Designing a minibinder against a Gluconacetobacter Lrp/AsnC regulator

An exposed strand edge beside a greasy helical surface asks two things of a binder: backbone hydrogen bonds in the proper register, and side chains that cover the nonpolar patch without straining that pairing. This was the problem posed by the target, an Lrp/AsnC family transcriptional regulator from Gluconacetobacter.

Target sequence: MKQFDIDEIDKRILRVLSIDGRISITDLARHAATSTATCFRRVQRLTEDGIITGFRADVAPTAVGRSAVIVMGVCLDRLNKLAFAEFEAAIRDHPLVVSCYLVSGEFDYLVTIRASSIDEFNAIYGDWLVSLPGIRMTRTFFSMKEVVQRTYLHF

Starting minibinder: HEKVELLEEEEIKDGDIHVNVRIYKKGDYYEAVAASKNKGLPMEMYLAADTEEEAKENGKKAAKFIADFYKKQ

The predicted pose of the binder on its target:
């Protein structure tokens, strides 16, 4: 596995971009304490190396009818390795899944998805979940309040 | 400090599928909990509501989702 080698200039660039992805290269270079030419090359290299994975707008979930976060704990039959692979593939392909973590403890996976109501959850996820072999247990929590919804990393 | 009060508990039956629905008052909000088993396949759903009537409606919808899931297994 290739280990990324980022220096303090790279870190400053990444910190600023993580908060303001539309910042001008001139302003970014100033914040990173480097020249515009160096800053441009660094952003290009960071992107080519896969350290910057993309630029995207932050969208208010309520504006697009996805106001609630739903957390789902899922247990699969651990004796069926194909079920784990099939579940993970299906999760990767579902555009409304926000995150999915393989964990230890009571659940095998913690899945975060968005919907605006139980009716929408049923319409979107009911048939999909049934199609997955090996589900042994689920526990689903509709969020009451998003206390923090941070989209950037602090480093 | 807040207390959890069970307001209603009902078993919703859909053929061989039984879904337990409990409605709680938790301080200044309400909660519906729908839970079922199908040959050792437990499903639980937890939904908050601002009113008791909304909680009851959420519970019924969650029970329908669970029952429909088991019918399609």
């Amino acid at each position: 596995m290739k280990q990324f080698d980022i220096d303090e200039i790279d870190k400053r660039i990444l910190r600023v971009l993580s908060i303001d992805g539309r910042i001008s290269i001139t302003d970014l270079a100033r914040h990173a304490a480097t020249s515009t030419a160096t800053c441009f090359r660094r952003v290009q290299r960071l992107t080519e190396d896969g350290i910057i994975t993309g630029f995207r707008a932050d969208v208010a979930p309520t504006a697009v009818g996805r106001s609630a976060v739903i957390v789902m704990g899922v247990c699969l039959d651990r004796l069926n390795k194909l079920a784990f692979a099939e579940f993970e593939a299906a999760i990767r392909d579902h555009p409304l899944v926000v995150s999915c973590y393989l964990v230890s403890g009571e659940f095998d996976y913690l899945v975060t998805i968005r919907a605006s109501s139980i009716d929408e959850f049923n319409a979107i996820y009911g048939d999909w979940l049934v199609s997955l072999p090996g589900i042994r247990m689920t526990r689903t929590f509709f969020s009451m309040k998003e206390v923090v919804q941070r989209t950037y990393l602090h480093f | 400090h807040e207390k959890v009060e069970l307001l209603e508990e009902e078993e919703i039956k859909d053929g061989d599928i039984h879904v337990n629905v409990r409605i709680y008052k938790k301080g200044d909000y309400y909660e519906a909990v729908a839970a079922s088993k199908n040959k050792g396949l437990p499903m639980e759903m937890y939904l908050a509501a601002d009113t008791e009537e909304e909680a009851k409606e959420n519970g019924k919808k969650a029970a329908k989702f669970i029952a429909d899931f088991y019918k399609k297994q």

All structures and effects described here came from computation, and none from experiment.

The 73-residue binder began with its fourth strand paired to the target through the backbones of Pro42, Glu44 and Tyr46. Its helix laid Lys61, Phe65, Phe69 and Lys72 against the target's helical surface. The site spanned Ile118 to Met144, so every three-digit residue number below belongs to the target, and the rest to the binder.

Round 1. With Y29W/L41I/L47V, computed binding went up, and this became the best design so far. Trp29 still lay against target Met144, and the smaller Val47 still reached Ile118 and Phe142. Ile41 only grazed Arg136, where leucine had packed, while binder Phe69 picked up Ile135. These modest shifts did not single out a responsible swap.

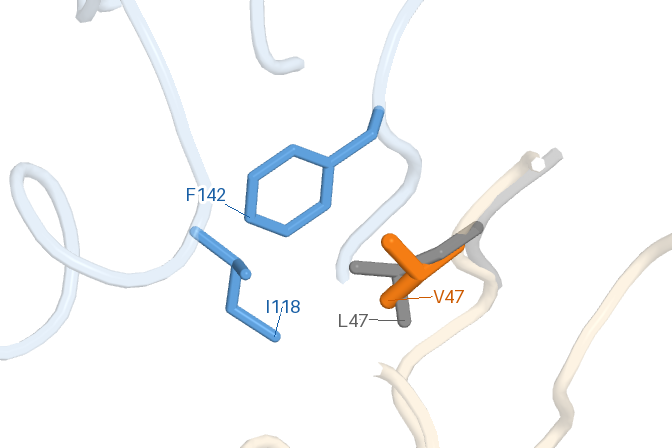
L47V beside target Ile118 and Phe142, with the old side chain gray, the new one orange and target residues blue. Only one of the repeated predictions is pictured each time, with dashes for its possible hydrogen bonds; the text counts only contacts that most of the models share.

Round 2. The reversal W29Y left computed binding about the same, so Trp29 stayed. Either aromatic ring covered target Met144, and binder Ile41 now settled against Ile135. The earlier gain therefore probably owed more to L41I, L47V or both.

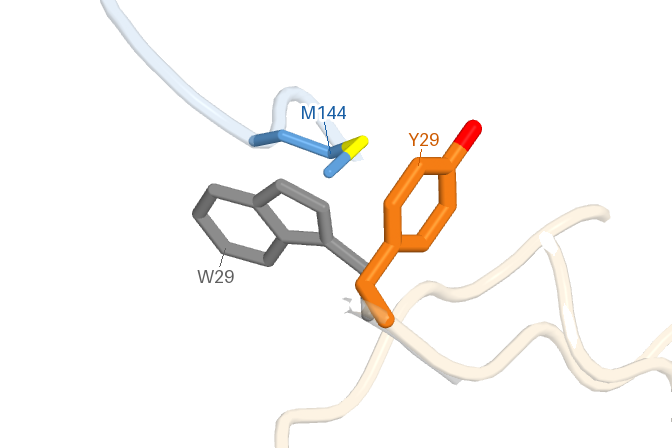
W29Y next to target Met144.

Round 3. I41V/M43Q/F65W sent computed binding down and was dropped. Phe65 had fitted among target Phe121, Asn122, Tyr125, Gly126 and Leu129; the bulkier tryptophan gave up the last three and reached Val130. Val41 met Arg136, and Gln43 hydrogen bonded to Thr138, but binder Pro42 lost its backbone bond to that threonine. Either the altered packing or the poorer strand pairing could have been responsible.

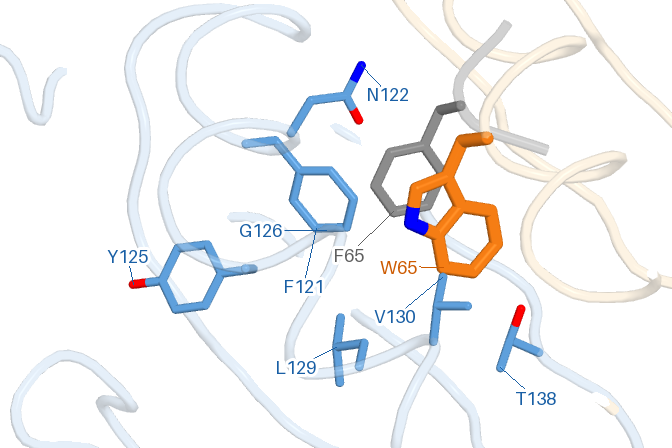
F65W among target Phe121, Asn122, Tyr125, Gly126, Leu129 and Val130.

Round 4. A48P raised computed binding and was carried forward. Alanine had touched only target Met144, whereas the proline ring also reached Phe142. The added nonpolar contact probably helped, and proline's restricted backbone may have steadied this end of the strand.

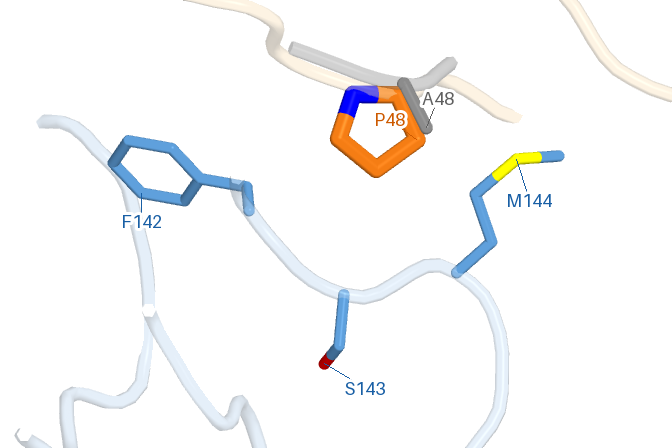
A48P alongside target Phe142, Ser143 and Met144.

Round 5. After E44K/Y46T/F65I, computed binding fell sharply, and the swaps were discarded. The complex could no longer be modelled reliably, leaving only the old contacts as clues. Glu44 had formed a salt bridge with target Arg139, which lysine would be expected to repel. The other swaps removed aromatic rings from Phe141 and the helical patch, and the three effects could not be separated.

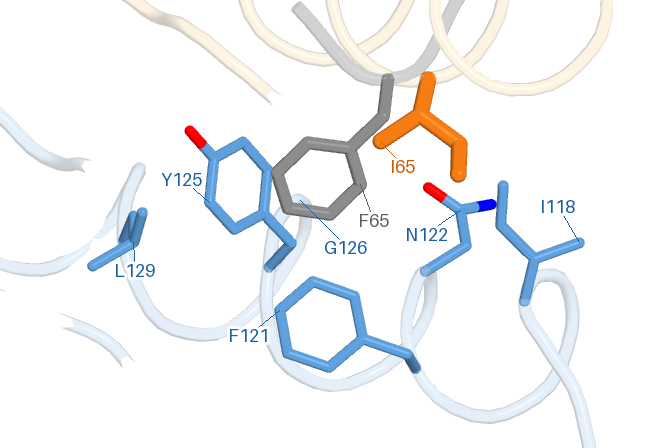
F65I with target Phe121, Asn122, Tyr125, Gly126 and Leu129.

Round 6. M43Q alone drove computed binding far down, so methionine remained. Met43 had only brushed target Leu129 and Thr138, while glutamine packed against Thr138 and hydrogen bonded to it. Although binder Met45 gained Ile118, the helix lost contacts from Lys61 to Asn122, Phe65 to Tyr125 and Phe69 to Leu129. A polar amide here seemed to disturb the neighbouring packing.

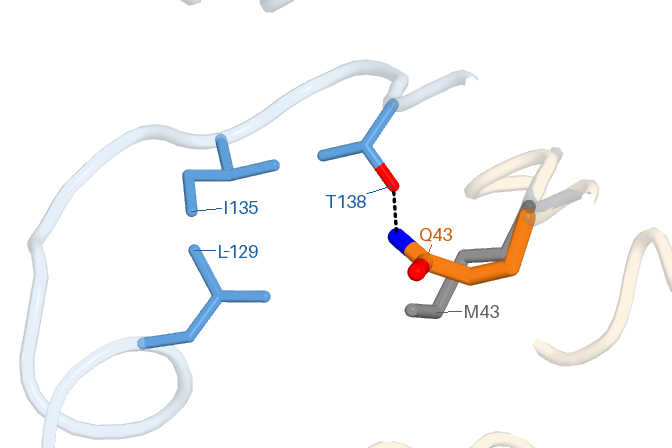
M43Q near target Leu129, Ile135 and Thr138.

Round 7. With K72Y, computed binding held steady, and the best design so far stood. Tyrosine kept the contact with target Val130 but gave up lysine's salt bridge to Asp127. Either that bridge was worth little or the ring compensated for it.

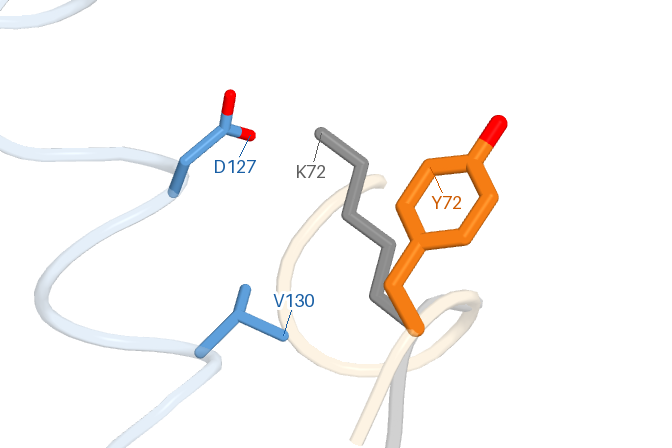
K72Y beside target Asp127 and Val130.

Round 8. K72F made no appreciable difference to computed binding, and Lys72 was retained. Phenylalanine also rested on target Val130 without the bridge to Asp127, suggesting that neither a charge nor a hydroxyl was essential here.

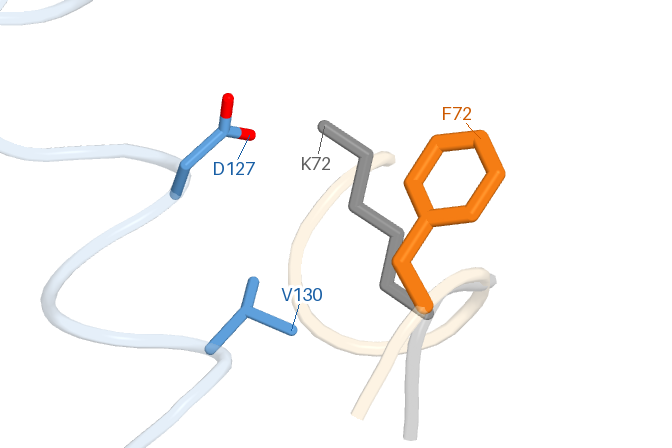
K72F beside target Asp127 and Val130.

Round 9. I41V/M43T/F69I brought a large drop in computed binding and was set aside. Phe69 had covered target Leu129, Val130 and Ile135, but isoleucine scarcely reached the first two. Val41 shifted from Arg136 to Met137, and Thr43 merely skimmed Thr138. Binder Lys61 also lost Ile118 and Asn122, and Phe65 lost Phe121. Shortening three side chains together probably left the interface underfilled.

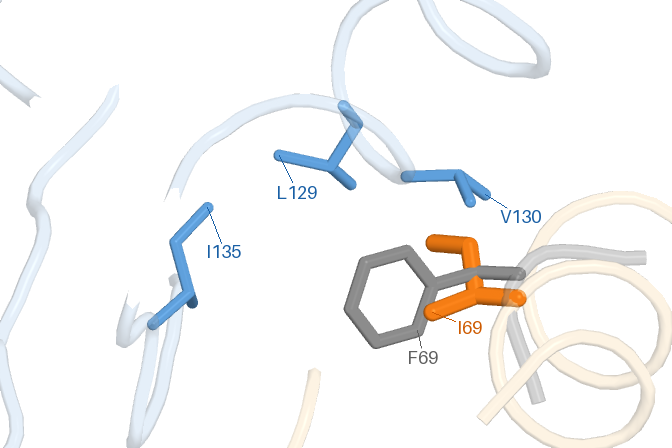
F69I facing target Leu129, Val130 and Ile135.

Round 10. Under E44L/M45R/P48D, computed binding went steeply down, and nothing was kept. No dependable placement of the binder emerged. The swaps removed the salt bridge to target Arg139 and put charges where Met45 had met Phe121 and Phe142, and where Pro48 had met Phe142 and Met144. Burying those charges would probably have been costly, though no swap was isolated.

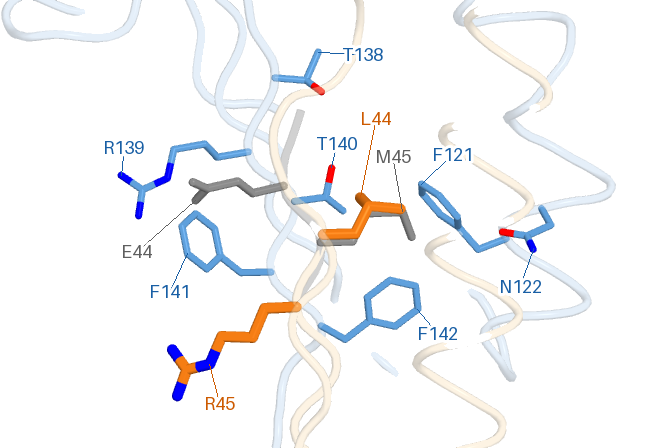
M45R and E44L laid onto the earlier design's pose, near target Phe121, Arg139 and Phe142.

Round 11. M43I lowered computed binding and was not adopted. Isoleucine retained a faint contact with target Thr138 but none with Leu129, and binder Phe65 again lost Tyr125. Being nonpolar was apparently insufficient; methionine's long, flexible, unbranched chain may have supported the packing around it.

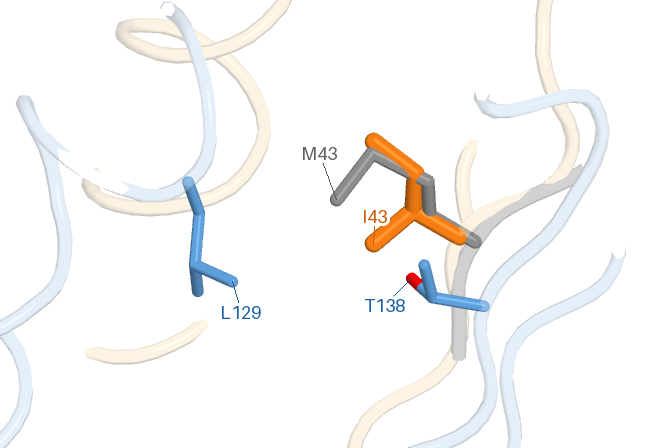
M43I near target Leu129 and Thr138.

Round 12. With V47L/P48A/D50E, computed binding went down, leaving the best design so far in place. Leu47 touched the same target residues as valine, and loop position 50 made no lasting contact either way. Ala48 lost Phe142, and binder Lys61 lost its hydrogen bond to Asn122. Given round 4, removing the proline was the likeliest cause.

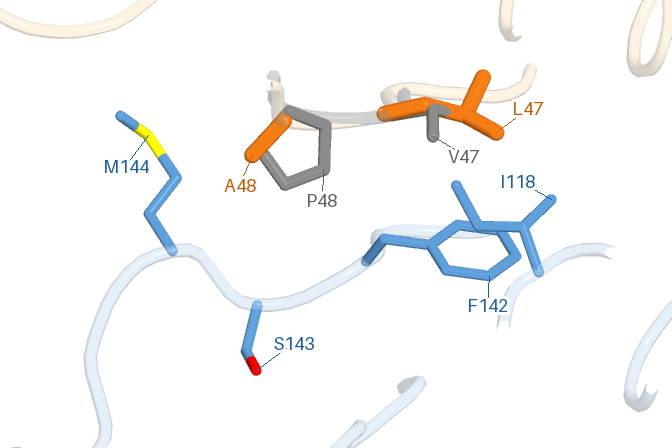
P48A and V47L with target Ile118, Phe142 and Met144.

Round 13. E44L by itself cut computed binding severely, so Glu44 stayed. This single swap was enough to leave the binder without a trustworthy docked position. Leucine could in principle make the same backbone bonds to target Thr138 and Thr140, which pointed to the carboxylate's pairing with Arg139 as the important loss. That loss may also have contributed in rounds 5 and 10.

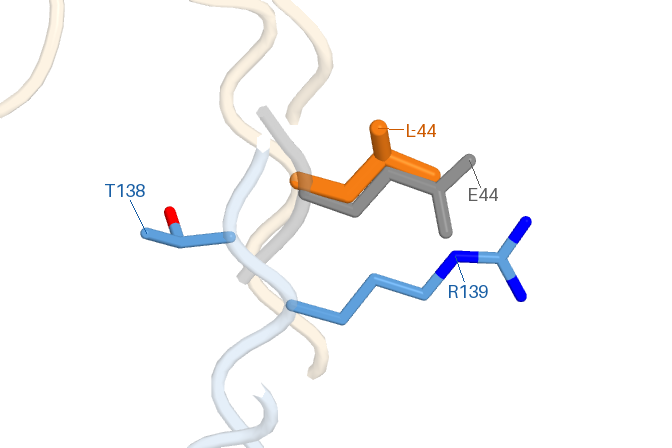
E44L by target Thr138 and Arg139.

Round 14. P42A moved computed binding up and joined the best design so far. Alanine preserved the packing against target Met137 and the backbone bond to Thr138, and added a backbone bond to Arg136. Proline has no amide hydrogen to donate, so restoring one probably let the strand pairing extend.

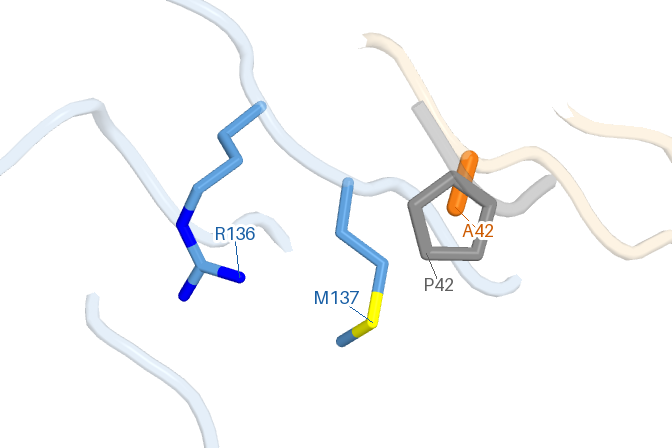
P42A alongside target Arg136 and Met137.

Round 15. For M45Y/P48D/K72A, computed binding declined, and the swaps were left behind. Tyr45 kept target Phe121, gained Ile118 and Thr140, and hydrogen bonded to Asn122, while binder Lys61 lost its own bond there. Binder Asn58 also reached Ile118. However, positions 45 and 48 both let go of Phe142, and Ala72 kept only Val130. Since position 72 had tolerated losing its charge, uncovering Phe142 seemed the better explanation.

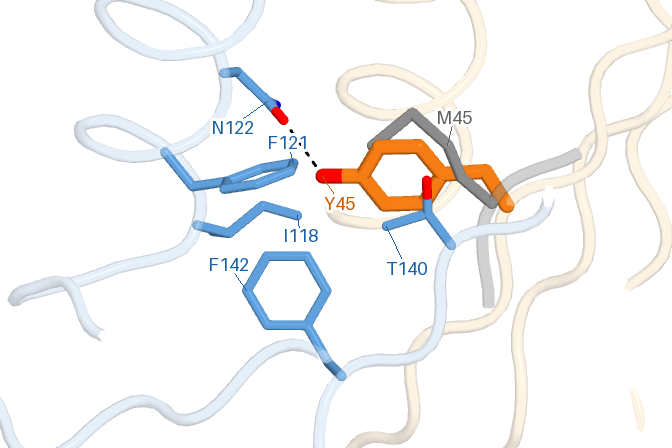
M45Y among target Ile118, Phe121, Asn122, Thr140 and Phe142.

Round 16. K64A left computed binding essentially unchanged and was not taken up. Neither lysine nor alanine at this helix position made a persistent contact with the target, consistent with the neutral result.

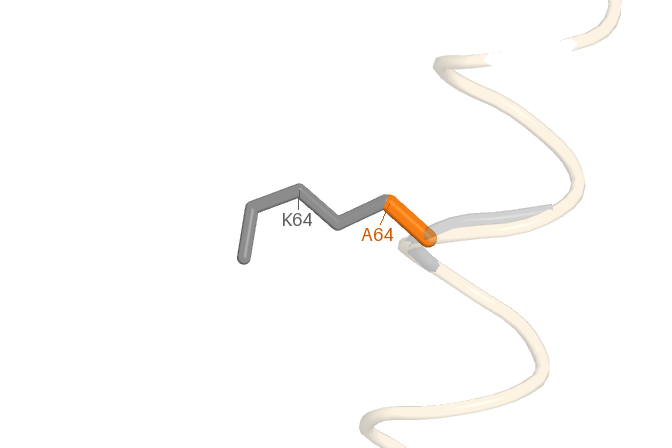
K64A, with no target residue close enough to be drawn.

The best design overall came from round 14 and carried Y29W/L41I/P42A/L47V/A48P. Its computed binding was far above that of the starting design, and its interface was predicted with confidence.

Final sequence: HEKVELLEEEEIKDGDIHVNVRIYKKGDWYEAVAASKNKGIAMEMYVPADTEEEAKENGKKAAKFIADFYKKQ

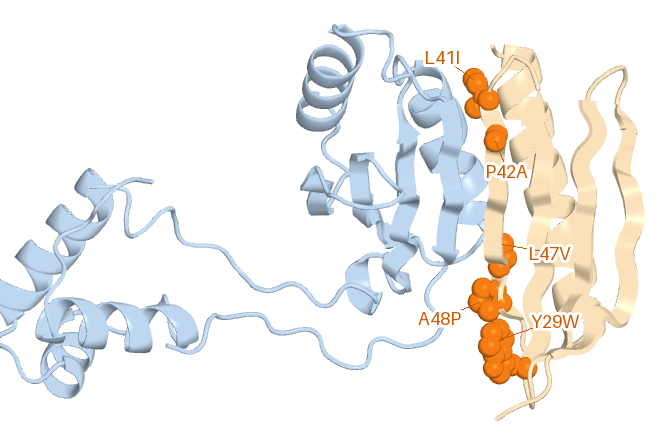
The final complex, with the target pale blue, the binder pale orange and side chains that differ from the start as orange spheres.

For this target, the predictions favored a binder strand whose backbone at 42, 44 and 46 paired with target Arg136, Thr138, Thr140 and Phe142. They preferred a free backbone amide at 42 and glutamate at 44, opposite Arg139. Proline suited position 48, beyond the paired stretch, where it joined Met45 and Val47 in a nonpolar cover over target Phe142. Tyr46 lay on Phe141, and the helix set Phe65 and Phe69 into the patch from Phe121 to Val130, although these rings were only ever swapped alongside other residues. Binder Lys61, never varied, bridged to Asp119.

Methionine was favored at 43 despite its faint direct contact, while 29 accepted either ring tried and 64 and 72 tolerated change. The predictions argued against removing the acid at 44 or placing polar or branched residues at 43 and, less directly, against charges near target Phe142 or resizing the binder's two helix phenylalanines.